The target is transcription elongation factor GreA from the Microgenomates group.

Target sequence: MIMNAKNFDNQVRLITKEGFENLRKKLLKLEDKRPYLVDRLEHARSMGDLAENSEYHSAKEDLEFLDRQIDESREAITHLRVAQNRNDHSRVLLGCRVKVVADDGKQIVFMIVGDYESDPLKGKISYSSPLGKALFEKRVGDKAMVKTPNGIVHYKILAIN

Starting minibinder sequence: MSEFEKVIKKLVKLDKKPASKDVKKEYKKLYKKAVKLYKELKEKGKADEWAQALFQSVPPPPP

Computed backbone of the complex, before any changes:
């Protein structure tokens, strides 16, 4: 599995509608910064002696970093498909909240999201992660099995909202 | 934030980046660290359901 089972050119990835809108807004904000950083670089360049000009080097690094962020965001967008599963609570799909019970009887709630929205510390689990794959498209009452380096873990799906 | 949680957070960030040789090498290194830290938590009886879920939220590196 390459990082998250994606190959740069070969796979379409799912994202929630909210996630896609947030990514587009991020891209617009990055693009809006570029003219300012270009102007800053040009101003610093006009001051001469580029080798000792710390403002020139800072401005150049900032613009290069911004351009990488823009390129990464544009690349991510080209491989996304917005999931069309709204209000379908019969199965675990993108955007669903899923309550499970683990082997030790403790209950956990996850939200299933796209790769770019993943935030496991806040309970947002990518549909392509080991846990997400095990839960995806399951129904209430189903059992899911997750293989880990430390053994197999079972979950039972209690609710989908 | 525990050291295990910090490593999981770094793995998630790397997983969002375009694949490259440098990204793949760093991911593999951090994933091995996550395995070690999780094993230590388990030996101390501190690997609760939350830690388990966090570990399962990141894919293993490719071979």
């Amino acid at each position: 599995m390459i990082m998250n089972a994606k190959n740069f050119d070969n796979q379409v990835r799912l994202i929630t509608k909210e996630g896609f809108e947030n990514l587009r807004k991020k891209l617009l904000k990055l693009e809006d910064k570029r003219p300012y950083l270009v102007d800053r670089l040009e101003h610093a360049r006009s001051m001469g002696d580029l080798a000792e000009n710390s403002e020139y080097h800072s401005a150049k690094e900032d613009l290069e970093f911004l351009d990488r962020q823009i390129d990464e965001s544009r690349e991510a967008i080209t491989h996304l498909r917005v999931a069309q599963n709204r209000n379908d609570h019969s199965r675990v799909l993108l955007g669903c909240r899923v309550k499970v019970v683990a082997d030790d009887g403790k209950q956990i709630v996850f939200m299933i999201v796209g790769d770019y929205e993943s935030d496991p510390l806040k309970g947002k689990i990518s549909y392509s992660s080991p846990l997400g794959k095990a839960l995806f498209e399951k129904r209430v009452g189903d059992k899911a099995m997750v293989k880990t380096p430390n053994g197999i873990v079972h979950y039972k799906i209690l609710a989908i909202n | 934030m525990s050291e295990f949680e910090k490593v999981i957070k770094k793995l998630v960030k790397l997983d969002k980046k375009p694949a490259s040789k440098d990204v793949k090498k760093e991911y593999k290194k951090l994933y091995k660290k996550a395995v070690k830290l999780y094993k230590e938590l388990k030996e101390k009886g501190k690997a609760d359901e939350w830690a388990q879920a966090l570990f399962q939220s990141v894919p293993p590196p490719p071979p």

All structures and effects described here are computed predictions, and none has been confirmed by experiment.

## Step 1: D15F+V35I

Binder D15, in helix 1, grazes target M3, N4 and K6, while binder V35, in helix 2, just reaches target P149. The variant is predicted to bind more weakly, so the starting design remains the current lead. It has no reliable pose, which leaves open whether either larger side chain is at fault.

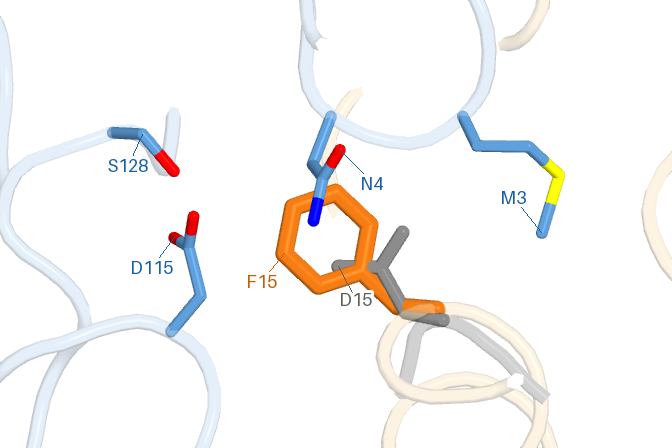
D15F laid onto the earlier pose near target M3, N4, D115 and S128, with the old side chain gray, the new one orange and target residues blue. The close-ups each come from a single predicted structure, whose polar contacts are dashed; only those that persist from model to model count as bonds in the text.

## Step 2: Y38F

Binder Y38, in helix 2, rests against target N150. The predicted effect is strongly positive, and Y38F joins the current lead. F38 meets the same residue, so the contacts alone do not explain the gain. The ring may supply the useful packing, while the hydroxyl may have shed water without finding a hydrogen-bond partner.

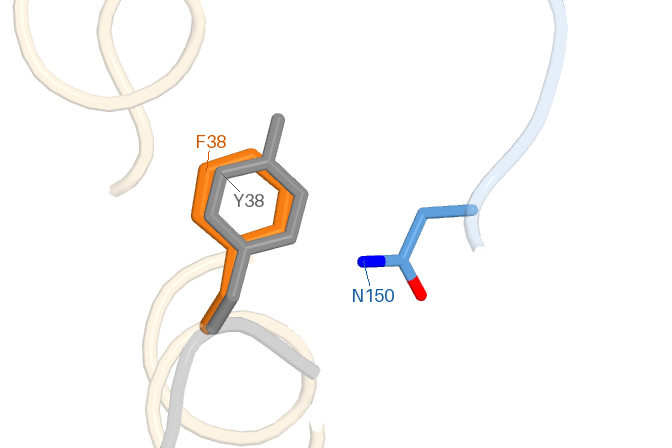
Y38F beside target N150.

## Step 3: D15L+A19P

Binder D15 brushes target M1, I2 and M3, and binder A19, in the loop after helix 1, sits against target I2. The pair is predicted to bind much more weakly and is dropped. No dependable pose emerges. Proline could restrict the loop unfavorably, but its effect cannot be separated from the loss of charge at position 15.

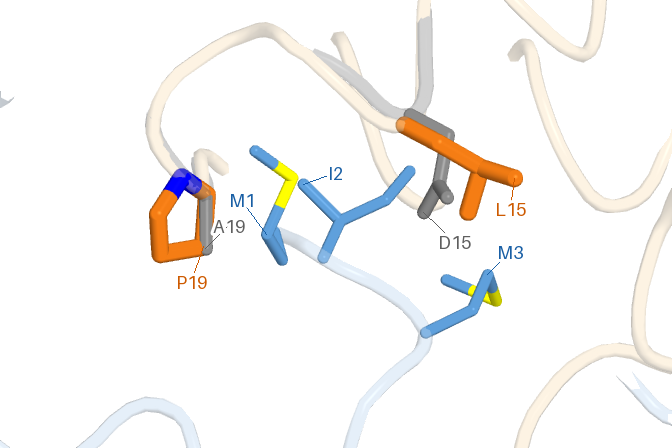
D15L+A19P laid onto the earlier pose, with target M1, I2 and M3.

## Step 4: L54W+P61K

Binder L54, in helix 3, lies against target P120 and L121, whereas P61, in the binder's tail, has no consistent partner. The predicted effect is strongly negative, and the current lead stands. The variant cannot be placed with confidence. Tryptophan may be too bulky for this target loop, although lysine could also loosen the proline-rich tail.

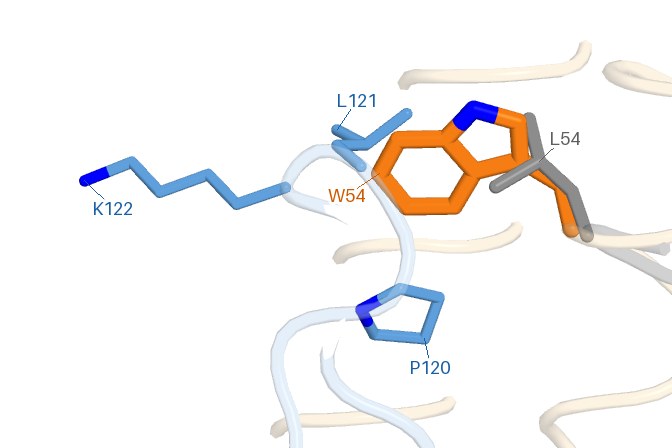
L54W overlaid on the earlier pose, with target P120, L121 and K122.

## Step 5: K24E+F55Q

Binder K24, in helix 2, lightly touches target I2, and binder F55, in helix 3, leans on target P149. This variant is predicted to bind more tightly, and both substitutions are carried forward. E24 now grazes target M3, and Q55 only skims target P149 and N150. Added packing does not account for the gain. A polar residue may suit position 55 better, or the charge reversal at 24 may help.

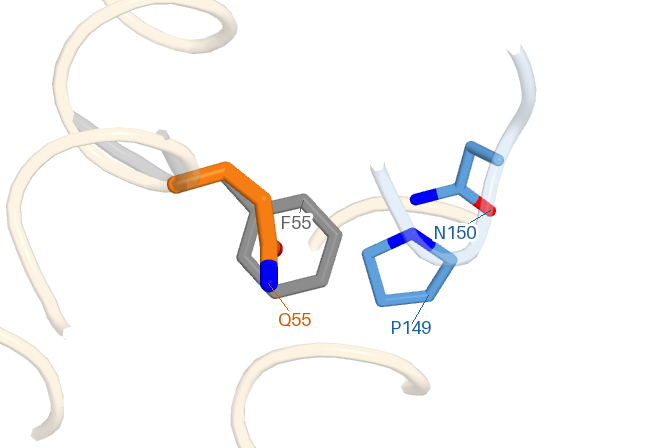
F55Q beside target P149 and N150.

## Step 6: Y27F+E49L

Binder Y27, in helix 2, contacts target M3. Binder E49, in helix 3, meets target A102, K106 and the similarly charged D104. Predicted binding is much weaker, so neither substitution is kept. There is no trustworthy pose to inspect. Any relief of repulsion from target D104 may be outweighed by losing attraction to target K106, or by losing the tyrosine hydroxyl.

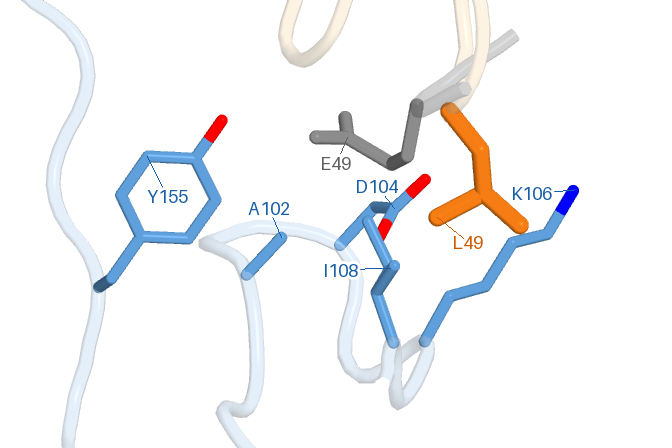
E49L laid onto the earlier pose, with target A102, D104, K106, I108 and Y155.

## Step 7: A19F+V58F

Both binder residues lie in loops and make marginal contact, A19 with target I2 and V58 with target S129 and P130. The predicted effect is strongly negative, and the pair is set aside. F19 just reaches target M1, and F58 settles against target P120. Binder I8 replaces binder M1 against target L121, and binder V12 loses target S118. The added bulk seems to disturb how helix 1 sits.

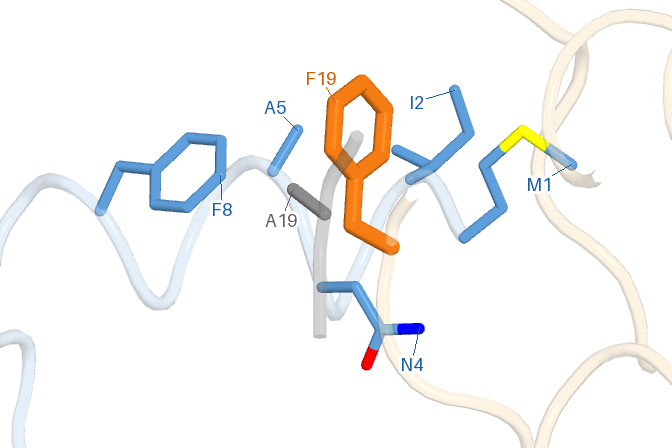
A19F with target M1, I2, N4, A5 and F8.

## Step 8: D15E+Y27E

Binder D15 skims the target's first three residues, and binder Y27 rests on target M3. The variant is predicted to bind much more weakly and is not retained. Its placement is uncertain. Exchanging an aromatic ring for a charge beside methionine is the more drastic change, though the longer acid at 15 could contribute.

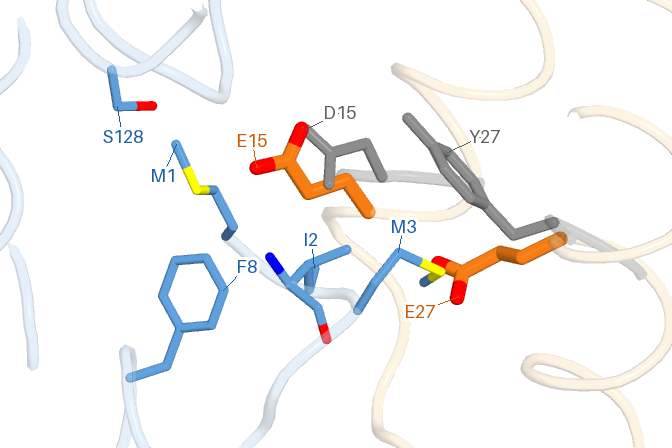
D15E+Y27E overlaid on the earlier pose, with target M1, I2, M3, F8 and S128.

## Step 9: P60L

Binder P60, in the tail, makes only glancing contact with target P130. The predicted effect is strongly negative, so proline stays. The leucine variant has no convincing pose. Since so little direct contact is at stake, proline probably matters by stiffening the backbone that follows helix 3.

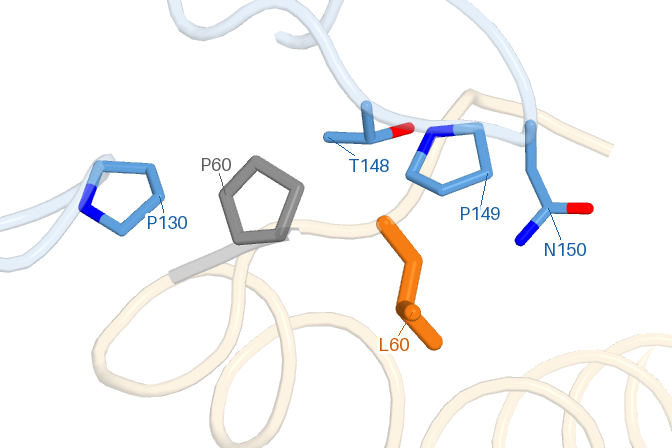
P60L laid onto the earlier pose, with target P130, T148, P149 and N150.

## Step 10: Q55F

This substitution restores the starting residue where binder Q55 brushes target P149 and N150. The reversion is predicted to bind much more weakly, and Q55 is kept. F55 again presses on target P149, while binder P62 loses its contact with target M3. With E24 held constant, glutamine is clearly favored, perhaps because the ring displaces the tail.

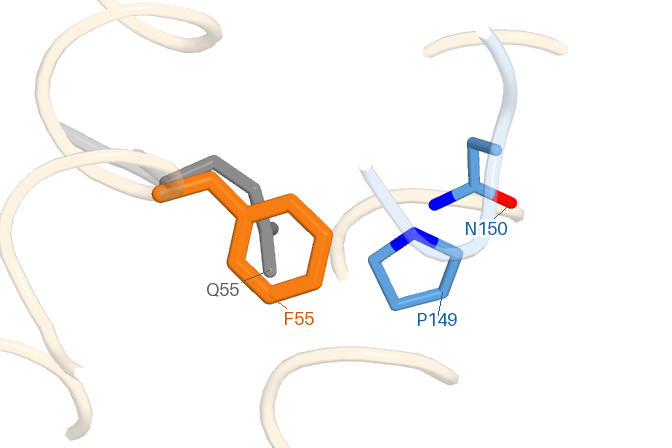
Q55F beside target P149 and N150.

## Step 11: Y27A

Alanine removes the ring that binder Y27 lays against target M3. The predicted effect is strongly negative, leaving the current lead unchanged. No reliable complex results. Together with steps 6 and 8, this suggests that tyrosine supports the contact with target M3 or the binder's own fold, although its hydroxyl is not tested alone.

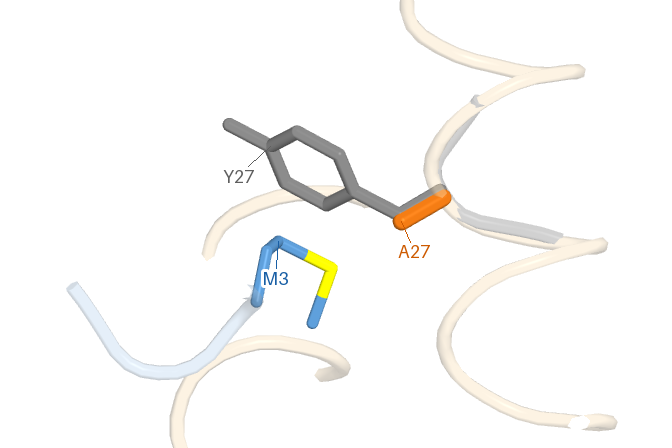
Y27A overlaid on the earlier pose, with target M3.

## Step 12: Q56D

Binder Q56, in helix 3, nestles among target L131, V146, T148 and Y155. It forms a hydrogen bond to Y155, and its backbone forms another with the backbone of L131. The variant is predicted to bind much more weakly and is discarded. Its pose is unresolved. Aspartate is shorter and charged, so it probably reaches less well and is costly to bury among these largely nonpolar neighbors.

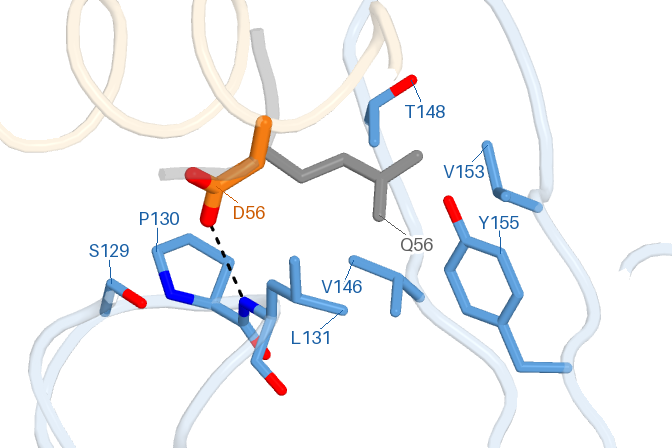
Q56D with target residues including L131, V146, T148 and Y155.

## Step 13: V35K

In the current lead, binder V35 sits against target P149. The predicted effect is negative, and valine stays. K35 only grazes that proline, binder Y31 loses contact with it, and binder Q56 loses its packing against target Y155. A compact nonpolar side chain seems to seat the proline better than a long, charged one.

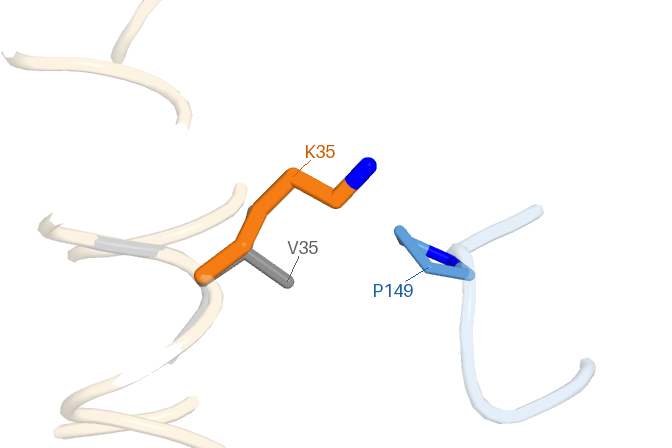
V35K beside target P149.

## Step 14: K16E+A53V

Binder K16, in helix 1, lies along target Y116 and hydrogen-bonds to the backbone of target S118. Binder A53, in helix 3, touches target F110. The pair is predicted to bind more tightly, and both substitutions enter the current lead.

E16 keeps the Y116 contact but loses the hydrogen bond. V53 meets target I108, I125 and L131 in place of F110, while binder W50 loses target L121. Better filling of this hydrophobic patch is a plausible explanation, but the step does not separate the two substitutions.

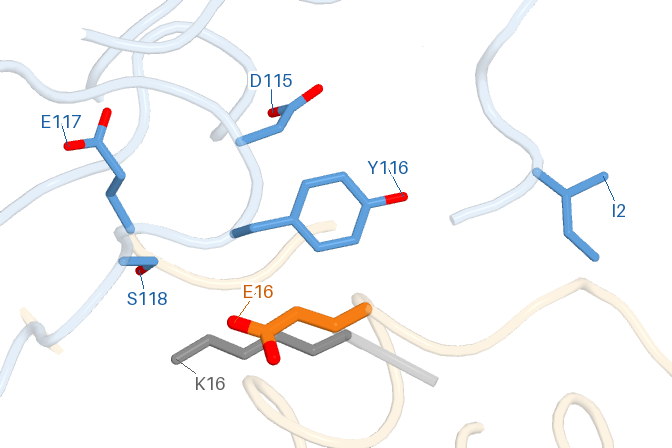
K16E with target I2, D115, Y116, E117 and S118.

## Step 15: S2T+Q56E

Binder S2, ahead of helix 1, has no stable target contact. Binder Q56 holds its hydrogen bonds to target L131 and Y155 and also touches target V146 and T148. The predicted effect is strongly negative, and both substitutions are dropped. The variant lacks a credible pose. Glutamate nearly matches glutamine in shape, so burying a charge or losing the amide donor is the likely problem, though S2T cannot be excluded.

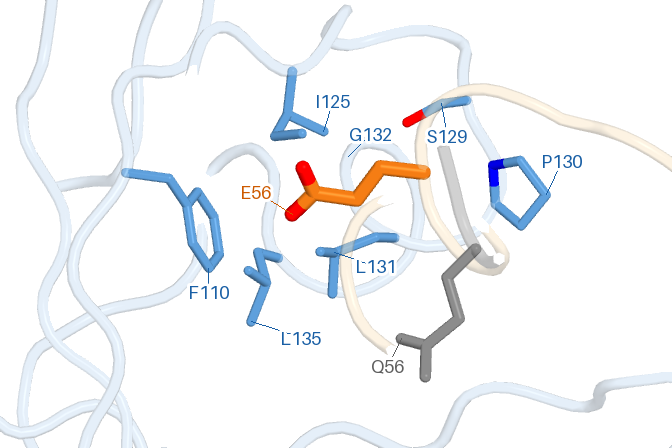
Q56E laid onto the earlier pose, with target residues including F110, I125, P130 and L131.

## Step 16: V53I

Binder V53 contacts target I108, I125 and L131. Predicted binding is about the same, and the current lead keeps valine. I53 retains those partners and also reaches target Y155. The patch apparently has room for another carbon without rewarding it.

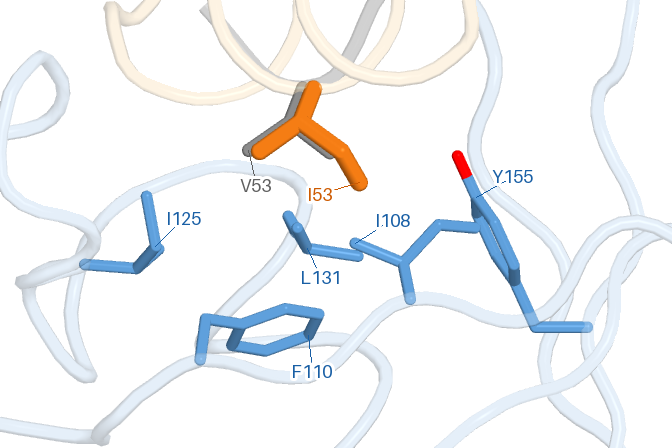
V53I among target I108, F110, I125, L131 and Y155.

## Step 17: Q56K+P60L

Binder Q56 is hydrogen-bonded to target L131 and Y155, and binder P60 lightly touches target P130. The variant is predicted to bind much more weakly and is not kept. It cannot be positioned reliably. P60L alone had a similar predicted effect in step 9, so this says little about lysine itself, even though a buried charge would be expected to fit poorly.

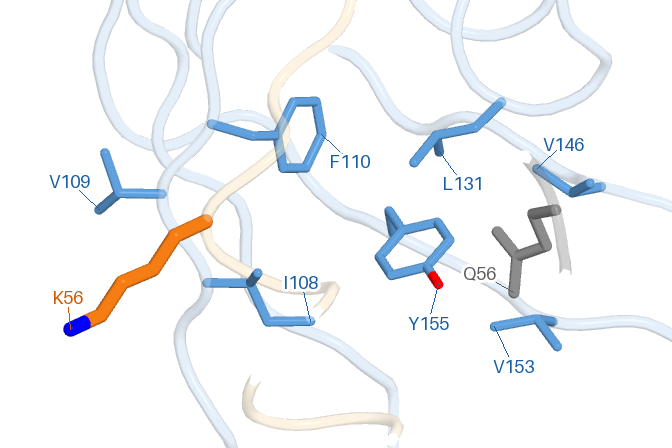
Q56K overlaid on the earlier pose, with target residues including L131, V146, V153 and Y155.

## Step 18: D15L+E16K

Binder D15 now rests on target M1, and binder E16 on target Y116. The predicted effect is roughly neutral, so the current lead stands. L15 contacts target M3, K16 touches target Y116 and S118 and regains the bond to the S118 backbone, and binder P59 picks up target P130.

Unless the two substitutions offset each other, position 16 accepts either charge. That would point toward A53V in step 14, and the tolerance of L15 would point toward A19P in step 3, although the backgrounds differ.

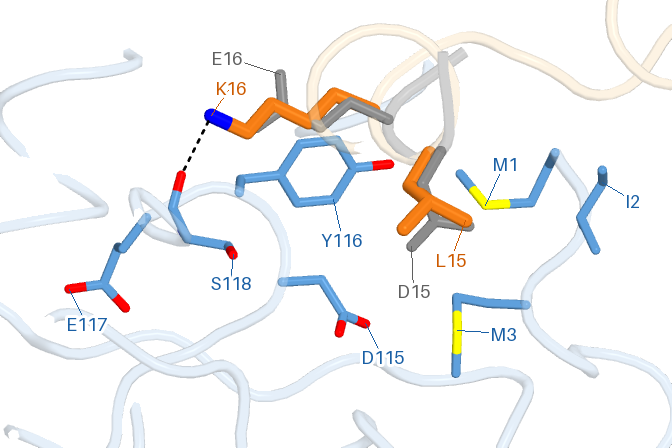
D15L+E16K with target residues including M1, M3, Y116 and S118.

## Step 19: L54M

Binder L54 sits against target P120 and L121. The methionine variant is predicted to bind much more weakly, and leucine stays. M54 keeps both partners, but the pose shifts and binder V53 loses target I108, I125 and L131. Leucine's branched shape probably helps position helix 3, which would also fit the result with tryptophan in step 4.

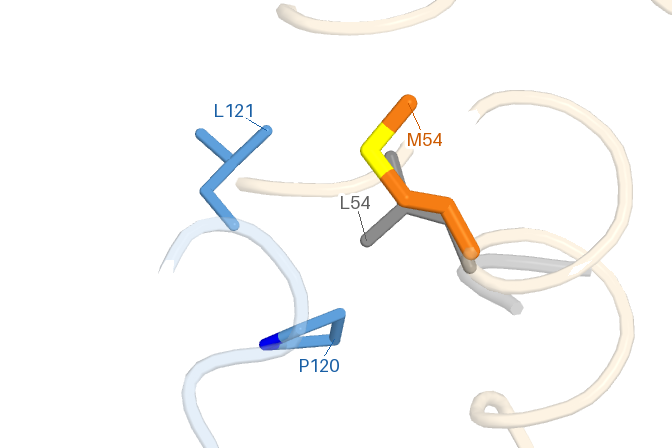
L54M beside target P120 and L121.

## The final design and what the target favors

The best design is the lead from step 14, carrying K16E+K24E+Y38F+A53V+F55Q. It is predicted to bind much more tightly than the starting design, and its interface is modelled with confidence.

Final sequence: MSEFEKVIKKLVKLDEKPASKDVEKEYKKLYKKAVKLFKELKEKGKADEWAQVLQQSVPPPPP

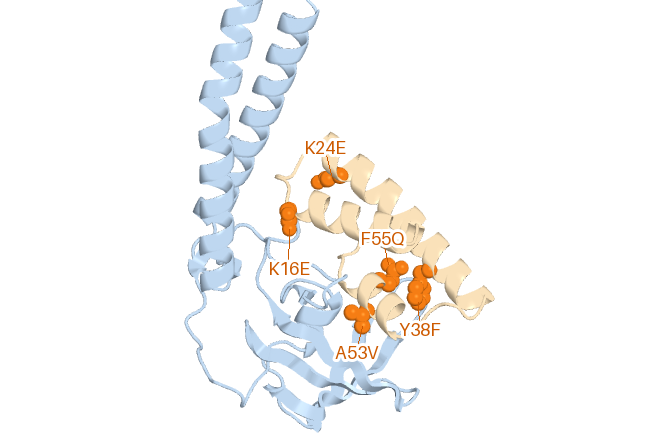
The final complex, with the target pale blue, the binder pale orange and the side chains that differ from the start as orange spheres.

The predictions favor an interface built around binder helix 3. Position 56 calls for neutral glutamine, bonded to target Y155 and, through its backbone, to target L131. Position 54 calls for leucine against target P120 and L121. Valine or isoleucine suits position 53, facing target I108, I125 and L131, while glutamine is preferred to phenylalanine at the peripheral position 55.

In binder helix 2, the predictions favor phenylalanine at 38 against target N150, valine at 35 alongside Y31 on target P149, and tyrosine at 27. Binder helix 1 lies along the target loop from Y116 to L121, and position 16 appears tolerant of either charge. E16 and E24 each arrive with another substitution, and neither has a demonstrated benefit of its own.

The predictions argue against a charge at binder position 56, a reshaped side chain at 54, lysine at 35, and the loss of Y27 or P60. They also disfavor adding aromatic bulk at loop positions 19 and 58 together. Extra contacts are no guarantee of tighter predicted binding, so each substitution is best judged by whether the rest of the interface stays seated.